Mutating an antibody Fv against a PIN domain protein

The target is a PIN domain-containing protein from Alphaproteobacteria: MPCVLDASAVLCLLFSEKGADMVEARLGDASISVVNYTEVLSKLVDRGLDAEEAIRDLSDLDITVLPVGQEVAEEAARLRGLSKEAGLSLGDRFCLALARGLGVPAVTTDRAWKDIAKSAGIKVELVR

The starting Fv, with heavy (H:) and light (L:) chains each numbered sequentially, is: VH: QVQLQQSRAELARPGASVKMSCKASGYTSLVLPFQWVKQRPGQALEWIGYIILADGEIKNNQKFKDKATLTADKSSSTAYMQLSSLTSDDSAVYYCARPDRREFYWGQGTTLTVSS VL: DIVLTQSPAILSVTPGDSVSLSCRASQSVGTDLHWYQQRSHESPRLLITYASSLMSGIPSRFSGNGSGTDFTLNINSVETEDFGMYFCQQDYNDPYTFGGGTKLEIK

Folding the sequences together gives this model.
């Protein structure tokens, strides 16, 4: 079943954290928005990789990177009110917006997304 | 397929220093730790510490802080451990190990013998 | 330091038997408890991570359970290649520590 991965889920796998096995099981049919893809790369660079090393680490996962357009950006803006008190970032809202637009679950390590899922009609799978 | 190749067995005298290596072959992410573990015959494994090649972060078991010095060469994917002021208690097999996604790789071990 | 106490120290079994190995922590480690196998003259091999997650390439006859202070490694229908030492290890707190091991030997 297709899904959209949050940056936290991808980082969980890359750092071999608790829940990595659940993320690995979803890779065969997983997508990530270009916004969240950039977020993952930025975290790897913060940890000392250069950009090419970070890109190589991520490319080995074979996750489909999807562009985001104006419609997804507008949906991410519509999620602002529901997500602000839960502390969800702009990147988190892009992940949720893309998942809703595709009609597939969003996969995350953050329990706060469960409440947003109910309110916004978005399926969320928690890995951890 | 990642393999961890450790340097050859060492024979040393008390008071000396030795430096052993652990080289990763194949691609492995530089953000994951190279860990070092000591095993004396008939005793439990002891965690010495780790080094992360991407930024040089080191974490040491306090027990080994003055005994083991961890370094690395990022360009060759090689971690090093220097043991100083050797005593007979330092005679052991020393392993390097590291995670990589759903795998966990161990080197073959380096045997250190400290004798007069 | 968190002390991990393994029992029994030696477990003598016949191939085909099912066994359970115990690891008890001196304080809670949550699920940050990992199981290793070490056959004679070999490097350790990680079997189970985070108490219950089976590593890639490890046979399904191995399983783990527990949380907090009490953990179990199960081997369903022991095979001849399973004989050797089994260690638990925690990485919840510094320093990381290992248990003293359980030797699984042929009866």
């Amino acid at each position: 079943m297709p899904c959209v991965l949050d940056a936290s889920a991808v980082l969980c796998l890359l750092f071999s954290e608790k829940g990595a096995d659940m993320v690995e099981a979803r890779l065969g049919d997983a997508s990530i928005s270009v916004v969240n893809y950039t977020e993952v790369l930025s975290k790897l660079v913060d940890r000392g990789l250069d950009a090419e090393e970070a890109i190589r680490d991520l490319s080995d996962l074979d996750i489909t990177v999807l562009p985001v357009g104006q419609e997804v950006a507008e949906e991410a803006a519509r999620l602002r009110g529901l997500s602000k008190e839960a502390g969800l970032s702009l990147g988190d809202r892009f992940c949720l917006a893309l998942a809703r637009g595709l009609g597939v679950p969003a996969v995350t390590t953050d329990r706060a997304w469960k409440d947003i899922a109910k309110s916004a009609g978005i399926k969320v799978e928690l890995v951890r | 397929q990642v393999q961890l190749q450790q340097s050859r067995a060492e024979l040393a005298r008390p008071g000396a220093s030795v430096k052993m290596s652990c080289k990763a072959s194949g691609y492995t992410s530089l953000v994951l730790p190279f860990q070092w573990v000591k095993q004396r015959p008939g005793q439990a494994l002891e965690w010495i510490g780790y080094i992360i090649l991407a930024d040089g972060e080191i974490k040491n078991n306090q027990k080994f802080k003055d005994k083991a010095t961890l370094t690395a060469d990022k360009s060759s994917s090689t971690a090093y451990m220097q043991l100083s002021s050797l005593t007979s208690d330092d005679s052991a097999v020393y392993y390097c190990a590291r995670p990589d996604r759903r795998e966990f790789y161990w080197g073959q071990g380096t045997t250190l013998t400290v004798s007069s | 330091d968190i002390v991990l106490t393994q029992s029994p120290a030696i477990l003598s079994v016949t191939p085909g038997d099912s066994v359970s190995l115990s690891c008890r922590a001196s304080q809670s480690v949550g699920t940050d408890l990992h199981w290793y196998q070490q056959r004679s003259h070999e490097s350790p091999r990680l079997l189970i991570t985070y108490a219950s997650s089976l590593m890639s390439g490890i046979p399904s006859r191995f399983s783990g359970n527990g949380s907090g202070t009490d953990f179990t490694l199960n081997i369903n229908s022991v095979e001849t290649e399973d004989f050797g030492m089994y260690f638990c290890q925690q990485d919840y707190n510094d320093p990381y520590t290992f248990g003293g091991g359980t030797k699984l030997e042929i009866k």

All structures and binding effects described here are inferred by computation, and none has been measured.

The first variant is H:R101Y, in CDR-H3. The arginine forms a salt bridge with target E24, rests against target L61 and hydrogen-bonds through its backbone to target S16. The modelled interaction gets weaker, so the starting design remains the template, the best design so far. Tyrosine lies against target L13 and L61 but loses the polar links, while H:R102 takes over the salt bridge. A neutral ring probably suits this partly acidic site less well than a flexible cation.

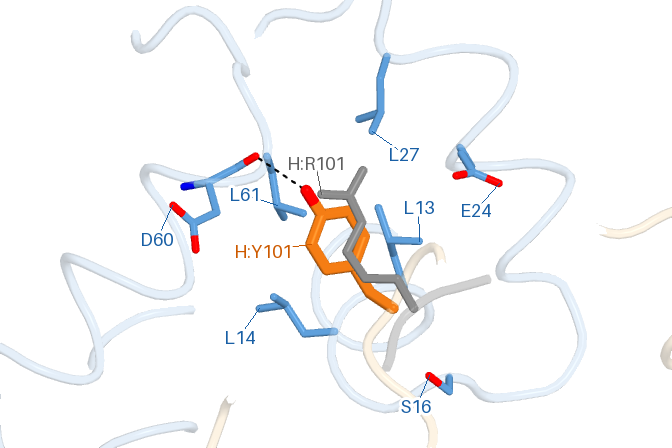
H:R101Y near target L13, S16, E24 and L61, with the old side chain gray, the new one orange and target residues blue. Only one of the repeated predictions is pictured each time, with dashes for its possible hydrogen bonds; the text counts only contacts that most of the models share.

H:V31W changes a CDR-H1 valine nestled against target F15, L44 and L49. With tryptophan, the modelled interaction is far weaker. No reliable binding geometry emerges, but a plausible explanation is that the indole is too large for this hydrophobic patch.

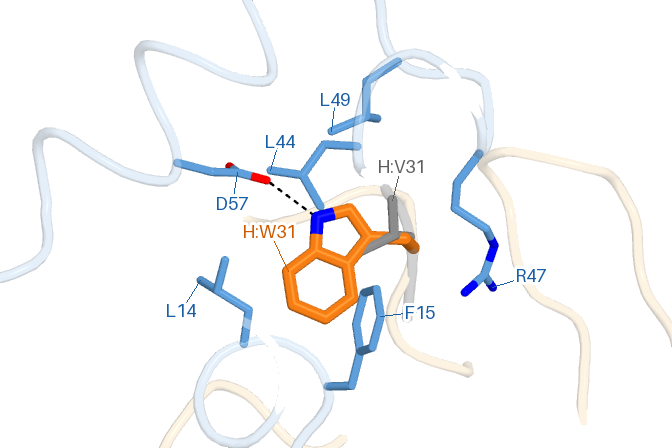
H:V31W with target F15, L44 and L49.

In CDR-H2, H:A54I replaces an alanine that sits against target G48. This greatly weakens the modelled interaction, and the antibody cannot be placed with confidence. Close approach to a glycine may leave room for a methyl group but not for a branched side chain.

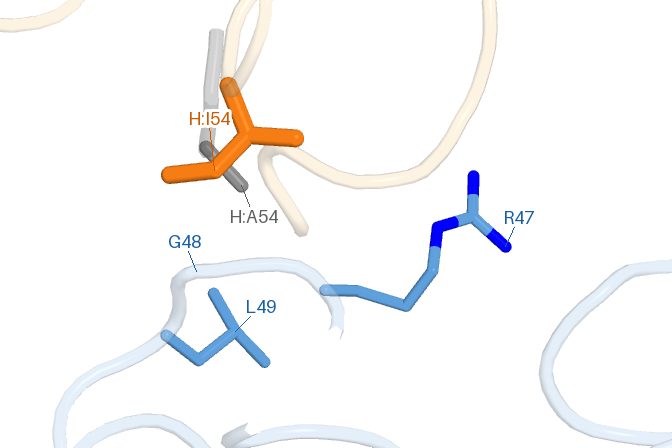
H:A54I beside target R47, G48 and L49.

H:R102S shortens a CDR-H3 residue that leans on target D21 and E24. The modelled interaction gets stronger, and this variant becomes the template. Serine fits against target A20 and D21 and hydrogen-bonds to target E24 through both backbone and side chain. Elsewhere, H:L32 gains contact with target S16, H:R101 trades its salt bridge to target E24 for packing, and H:S29 and H:K74 lose hydrogen bonds to target D57 and G48, respectively. A compact hydrogen-bonding residue seems to serve better here than a long positive one, despite the acidic surroundings.

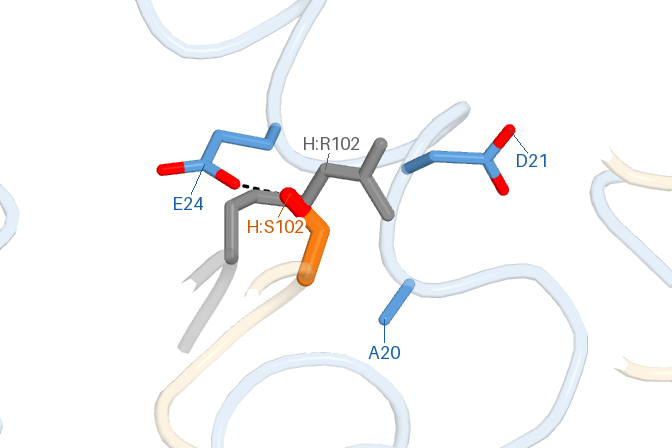
H:R102S with target A20, D21 and E24.

Next comes H:L32N + H:R101Y. The CDR-H1 leucine touches target F15 and S16; the arginine now lies along target L13, E24 and L61, with hydrogen bonds to S16 and the backbone of D60. The strength of the modelled interaction is about unchanged, and the template stays. Asparagine keeps contact with target F15 and bonds to the backbone of target L14, while tyrosine retains target L13, S16 and L61. The new hydrogen bond may offset what the arginine supplied.

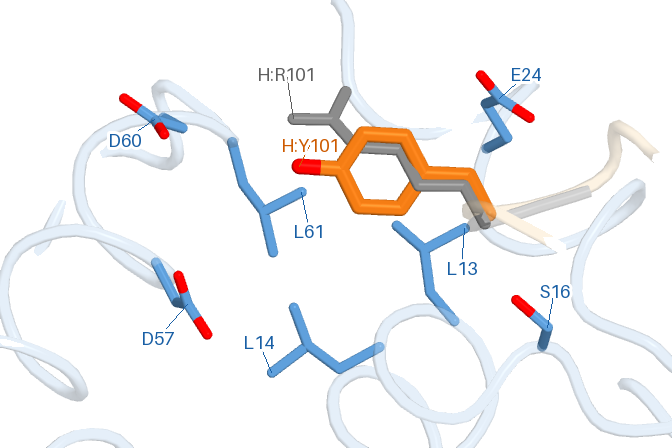
H:R101Y, from the paired mutations, near target L13, S16, D60 and L61.

H:R101Y is then made alone on the same template, replacing the arginine that spans target L13, E24, D60 and L61. The result is a weaker modelled interaction. Tyrosine makes the same contacts as in the pair, again missing target E24 and D60. The comparison suggests that H:L32N compensates for a cost of the tyrosine.

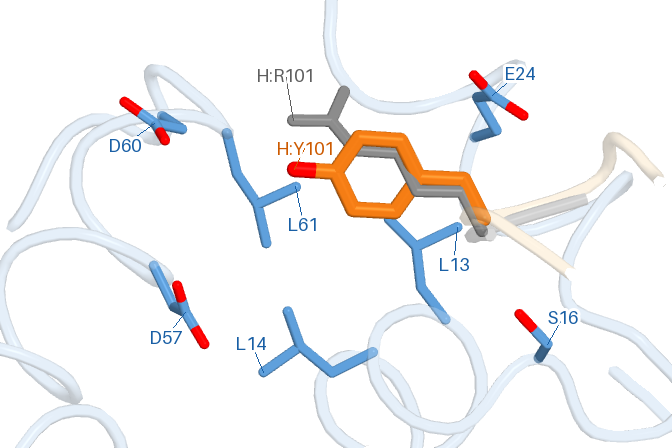
H:R101Y alone, with target L13, E24, D60 and L61.

H:V31D + H:S102T alters both the valine against target F15 and L49 and the serine bonded to target E24. The modelled interaction becomes far weaker, with no dependable structure for the complex. Burying a carboxylate among hydrophobic residues is probably costly, and threonine's extra methyl could crowd its site, but the effects cannot be separated.

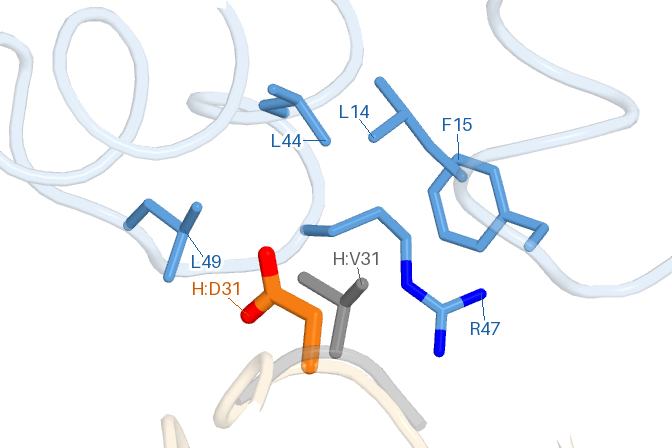
H:V31D, overlaid on the template's pose, near target F15, L44 and L49.

In CDR-H1, H:Y27H + H:S29N replaces a tyrosine resting on target D60 and a serine that only grazes target L14 and D57. The modelled interaction holds roughly steady, and neither mutation is kept. Histidine contacts and hydrogen-bonds to target D60, and asparagine bonds to the backbone of target L14. These bonds may do little more than repay the cost of displacing water.

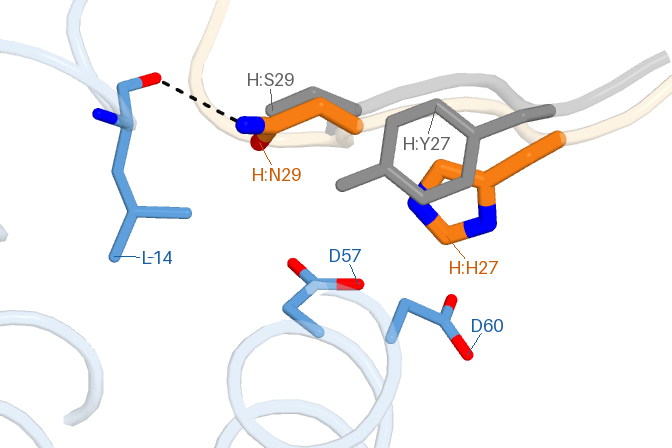
H:Y27H + H:S29N with target L14, D57 and D60.

H:A54G + H:S102Y removes a methyl group that now skims target R47, G48 and L49, and enlarges the serine beside target A20, D21 and E24. A far weaker modelled interaction follows, and the binding geometry is uncertain. Tyrosine may not fit where serine does, and glycine may loosen CDR-H2; either or both could be responsible.

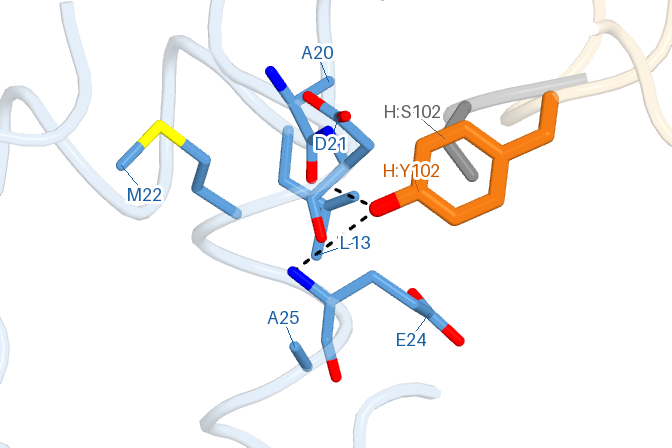
H:S102Y near target A20, D21 and E24.

H:D55F exchanges a CDR-H2 aspartate in marginal contact with target R47 and G48. The modelled interaction gets much weaker. Phenylalanine does settle against both residues, so the contacts do not explain the loss. Removing a negative charge near target R47 is one possible cause.

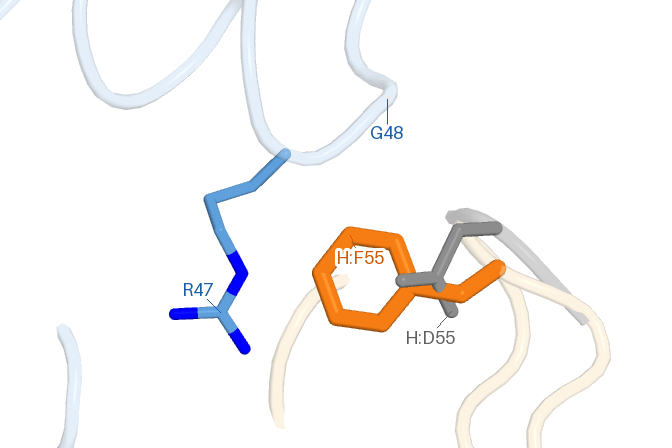
H:D55F beside target R47 and G48.

In the same loop, H:I52T replaces an isoleucine that just brushes target R47. The modelled interaction is neither clearly stronger nor weaker, and the template is retained. Threonine has no lasting contact with the target, while H:S29 regains its bond to target D57 and H:L32 loses touch with target S16. This side chain appears to contribute little directly.

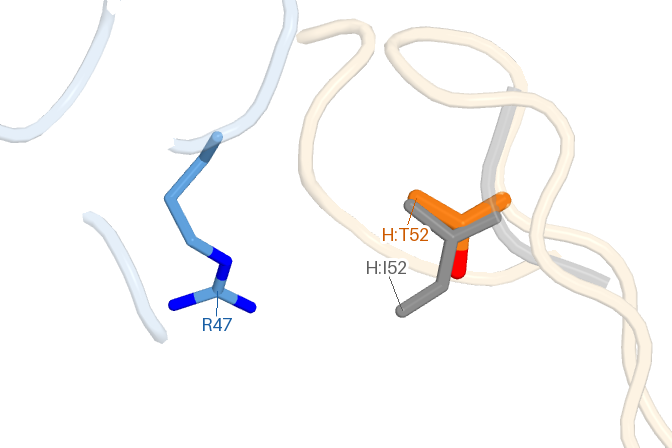
H:I52T near target R47.

H:R101S shortens the arginine that reaches across target L13, E24 and L61 and bonds to S16 and D60. Here the modelled interaction weakens sharply, leaving no trustworthy placement of the antibody. Serine is presumably too short to cover the same surface.

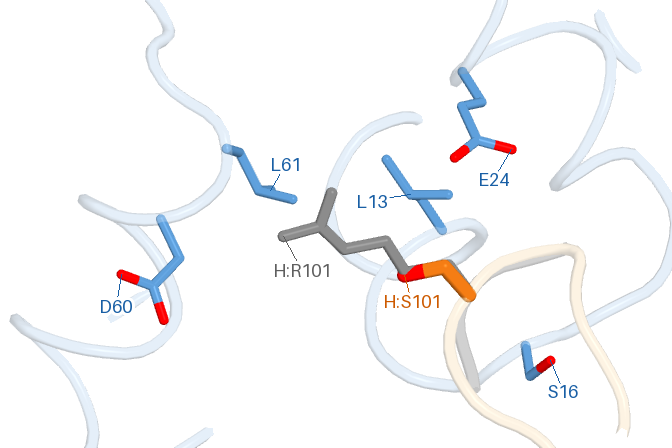
H:R101S with target L13, S16, E24, D60 and L61.

H:I52T + H:R101G combines the change near target R47 with complete removal of the side chain lying on target L13, E24 and L61. The modelled interaction is far weaker. Glycine keeps the backbone bond to target S16, threonine again makes no persistent contact, and H:A54 gains contact with target L49. Since H:I52T alone makes little difference, the missing arginine is the likely cause, and its backbone bond is apparently not enough.

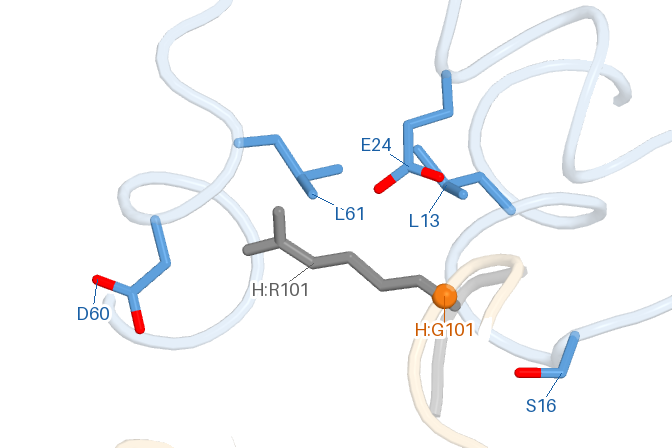
H:R101G with target L13, S16, E24, D60 and L61.

On the light chain, L:T31D + L:S53R changes a CDR-L1 threonine hydrogen-bonded to target K18 and a CDR-L2 serine with no stable target contact in this template. The modelled interaction grows stronger, and both mutations join H:R102S in the new template. Aspartate forms a salt bridge with target K18. Arginine forms one with target D21, bonds to the backbone of target R128 and lies against K18 despite their like charges. Better charge pairing probably outweighs that repulsion, though neither mutation can be credited alone.

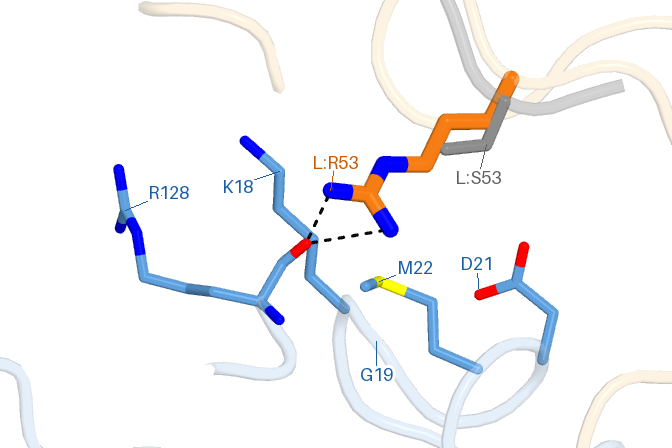
L:S53R near target K18, D21 and R128.

H:L32N is made alone on this template, replacing the leucine against target F15 and S16. The modelled interaction stays about as strong, and leucine is kept. Asparagine bonds to the backbone of target L14 but gives up the leucine's packing, and H:V31 loses contact with target L44. This looks like an even trade, so any benefit alongside H:R101Y seems to depend on context.

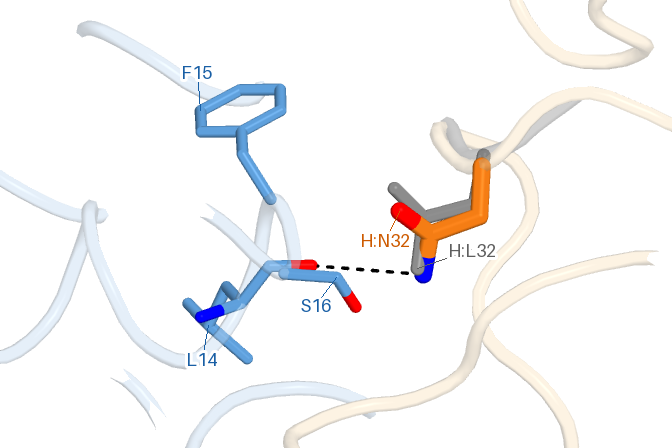
H:L32N with target L14, F15 and S16.

The best design overall is H:R102S + L:T31D + L:S53R, with a confidently predicted interface and a modelled interaction far stronger than at the start. Its sequence is: VH: QVQLQQSRAELARPGASVKMSCKASGYTSLVLPFQWVKQRPGQALEWIGYIILADGEIKNNQKFKDKATLTADKSSSTAYMQLSSLTSDDSAVYYCARPDRSEFYWGQGTTLTVSS VL: DIVLTQSPAILSVTPGDSVSLSCRASQSVGDDLHWYQQRSHESPRLLITYASRLMSGIPSRFSGNGSGTDFTLNINSVETEDFGMYFCQQDYNDPYTFGGGTKLEIK

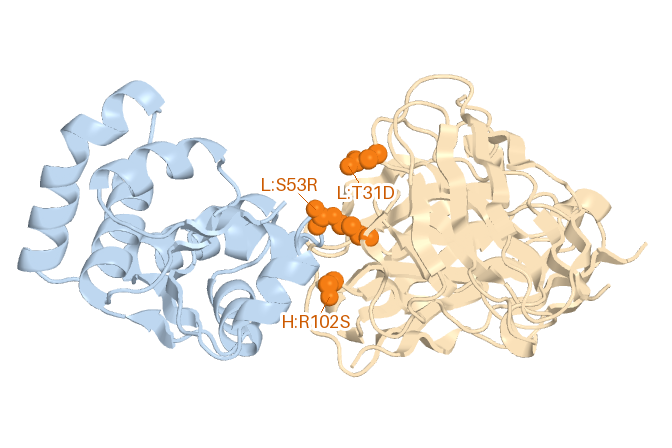
The whole final complex, with the target pale blue, the binder pale orange and the side chains that differ from the start as orange spheres.

The predictions favor a binder that combines compact hydrophobic packing with well-placed polar groups. In CDR-H1, H:L30, H:V31 and H:L32 cover the target patch formed by F15, L44 and L49. Valine is preferred to tryptophan at H:31, whereas H:32 accepts leucine or asparagine. Nearby, a small H:A54 sits against target G48, and framework H:K74 pairs with target E53.

In CDR-H3, the predictions favor neighbors of contrasting size. Arginine at H:101 spans target L13, E24 and L61 and reaches the backbone of D60, while serine at H:102 hydrogen-bonds to target E24. On the light chain, L:Y50 lies against target K18, and an acid at L:31 together with arginine at L:53 complements the charges of target K18 and D21.

The changes to avoid, on these predictions, are shortening H:R101 or making it aromatic, adding bulk at H:V31 or H:A54, and replacing H:D55 with phenylalanine. An acid at H:31, glycine at H:54 and threonine or tyrosine at H:102 are also suspect, though they appear only in pairs. Extra hydrogen bonds from H:27 and H:29 bring no clear predicted gain.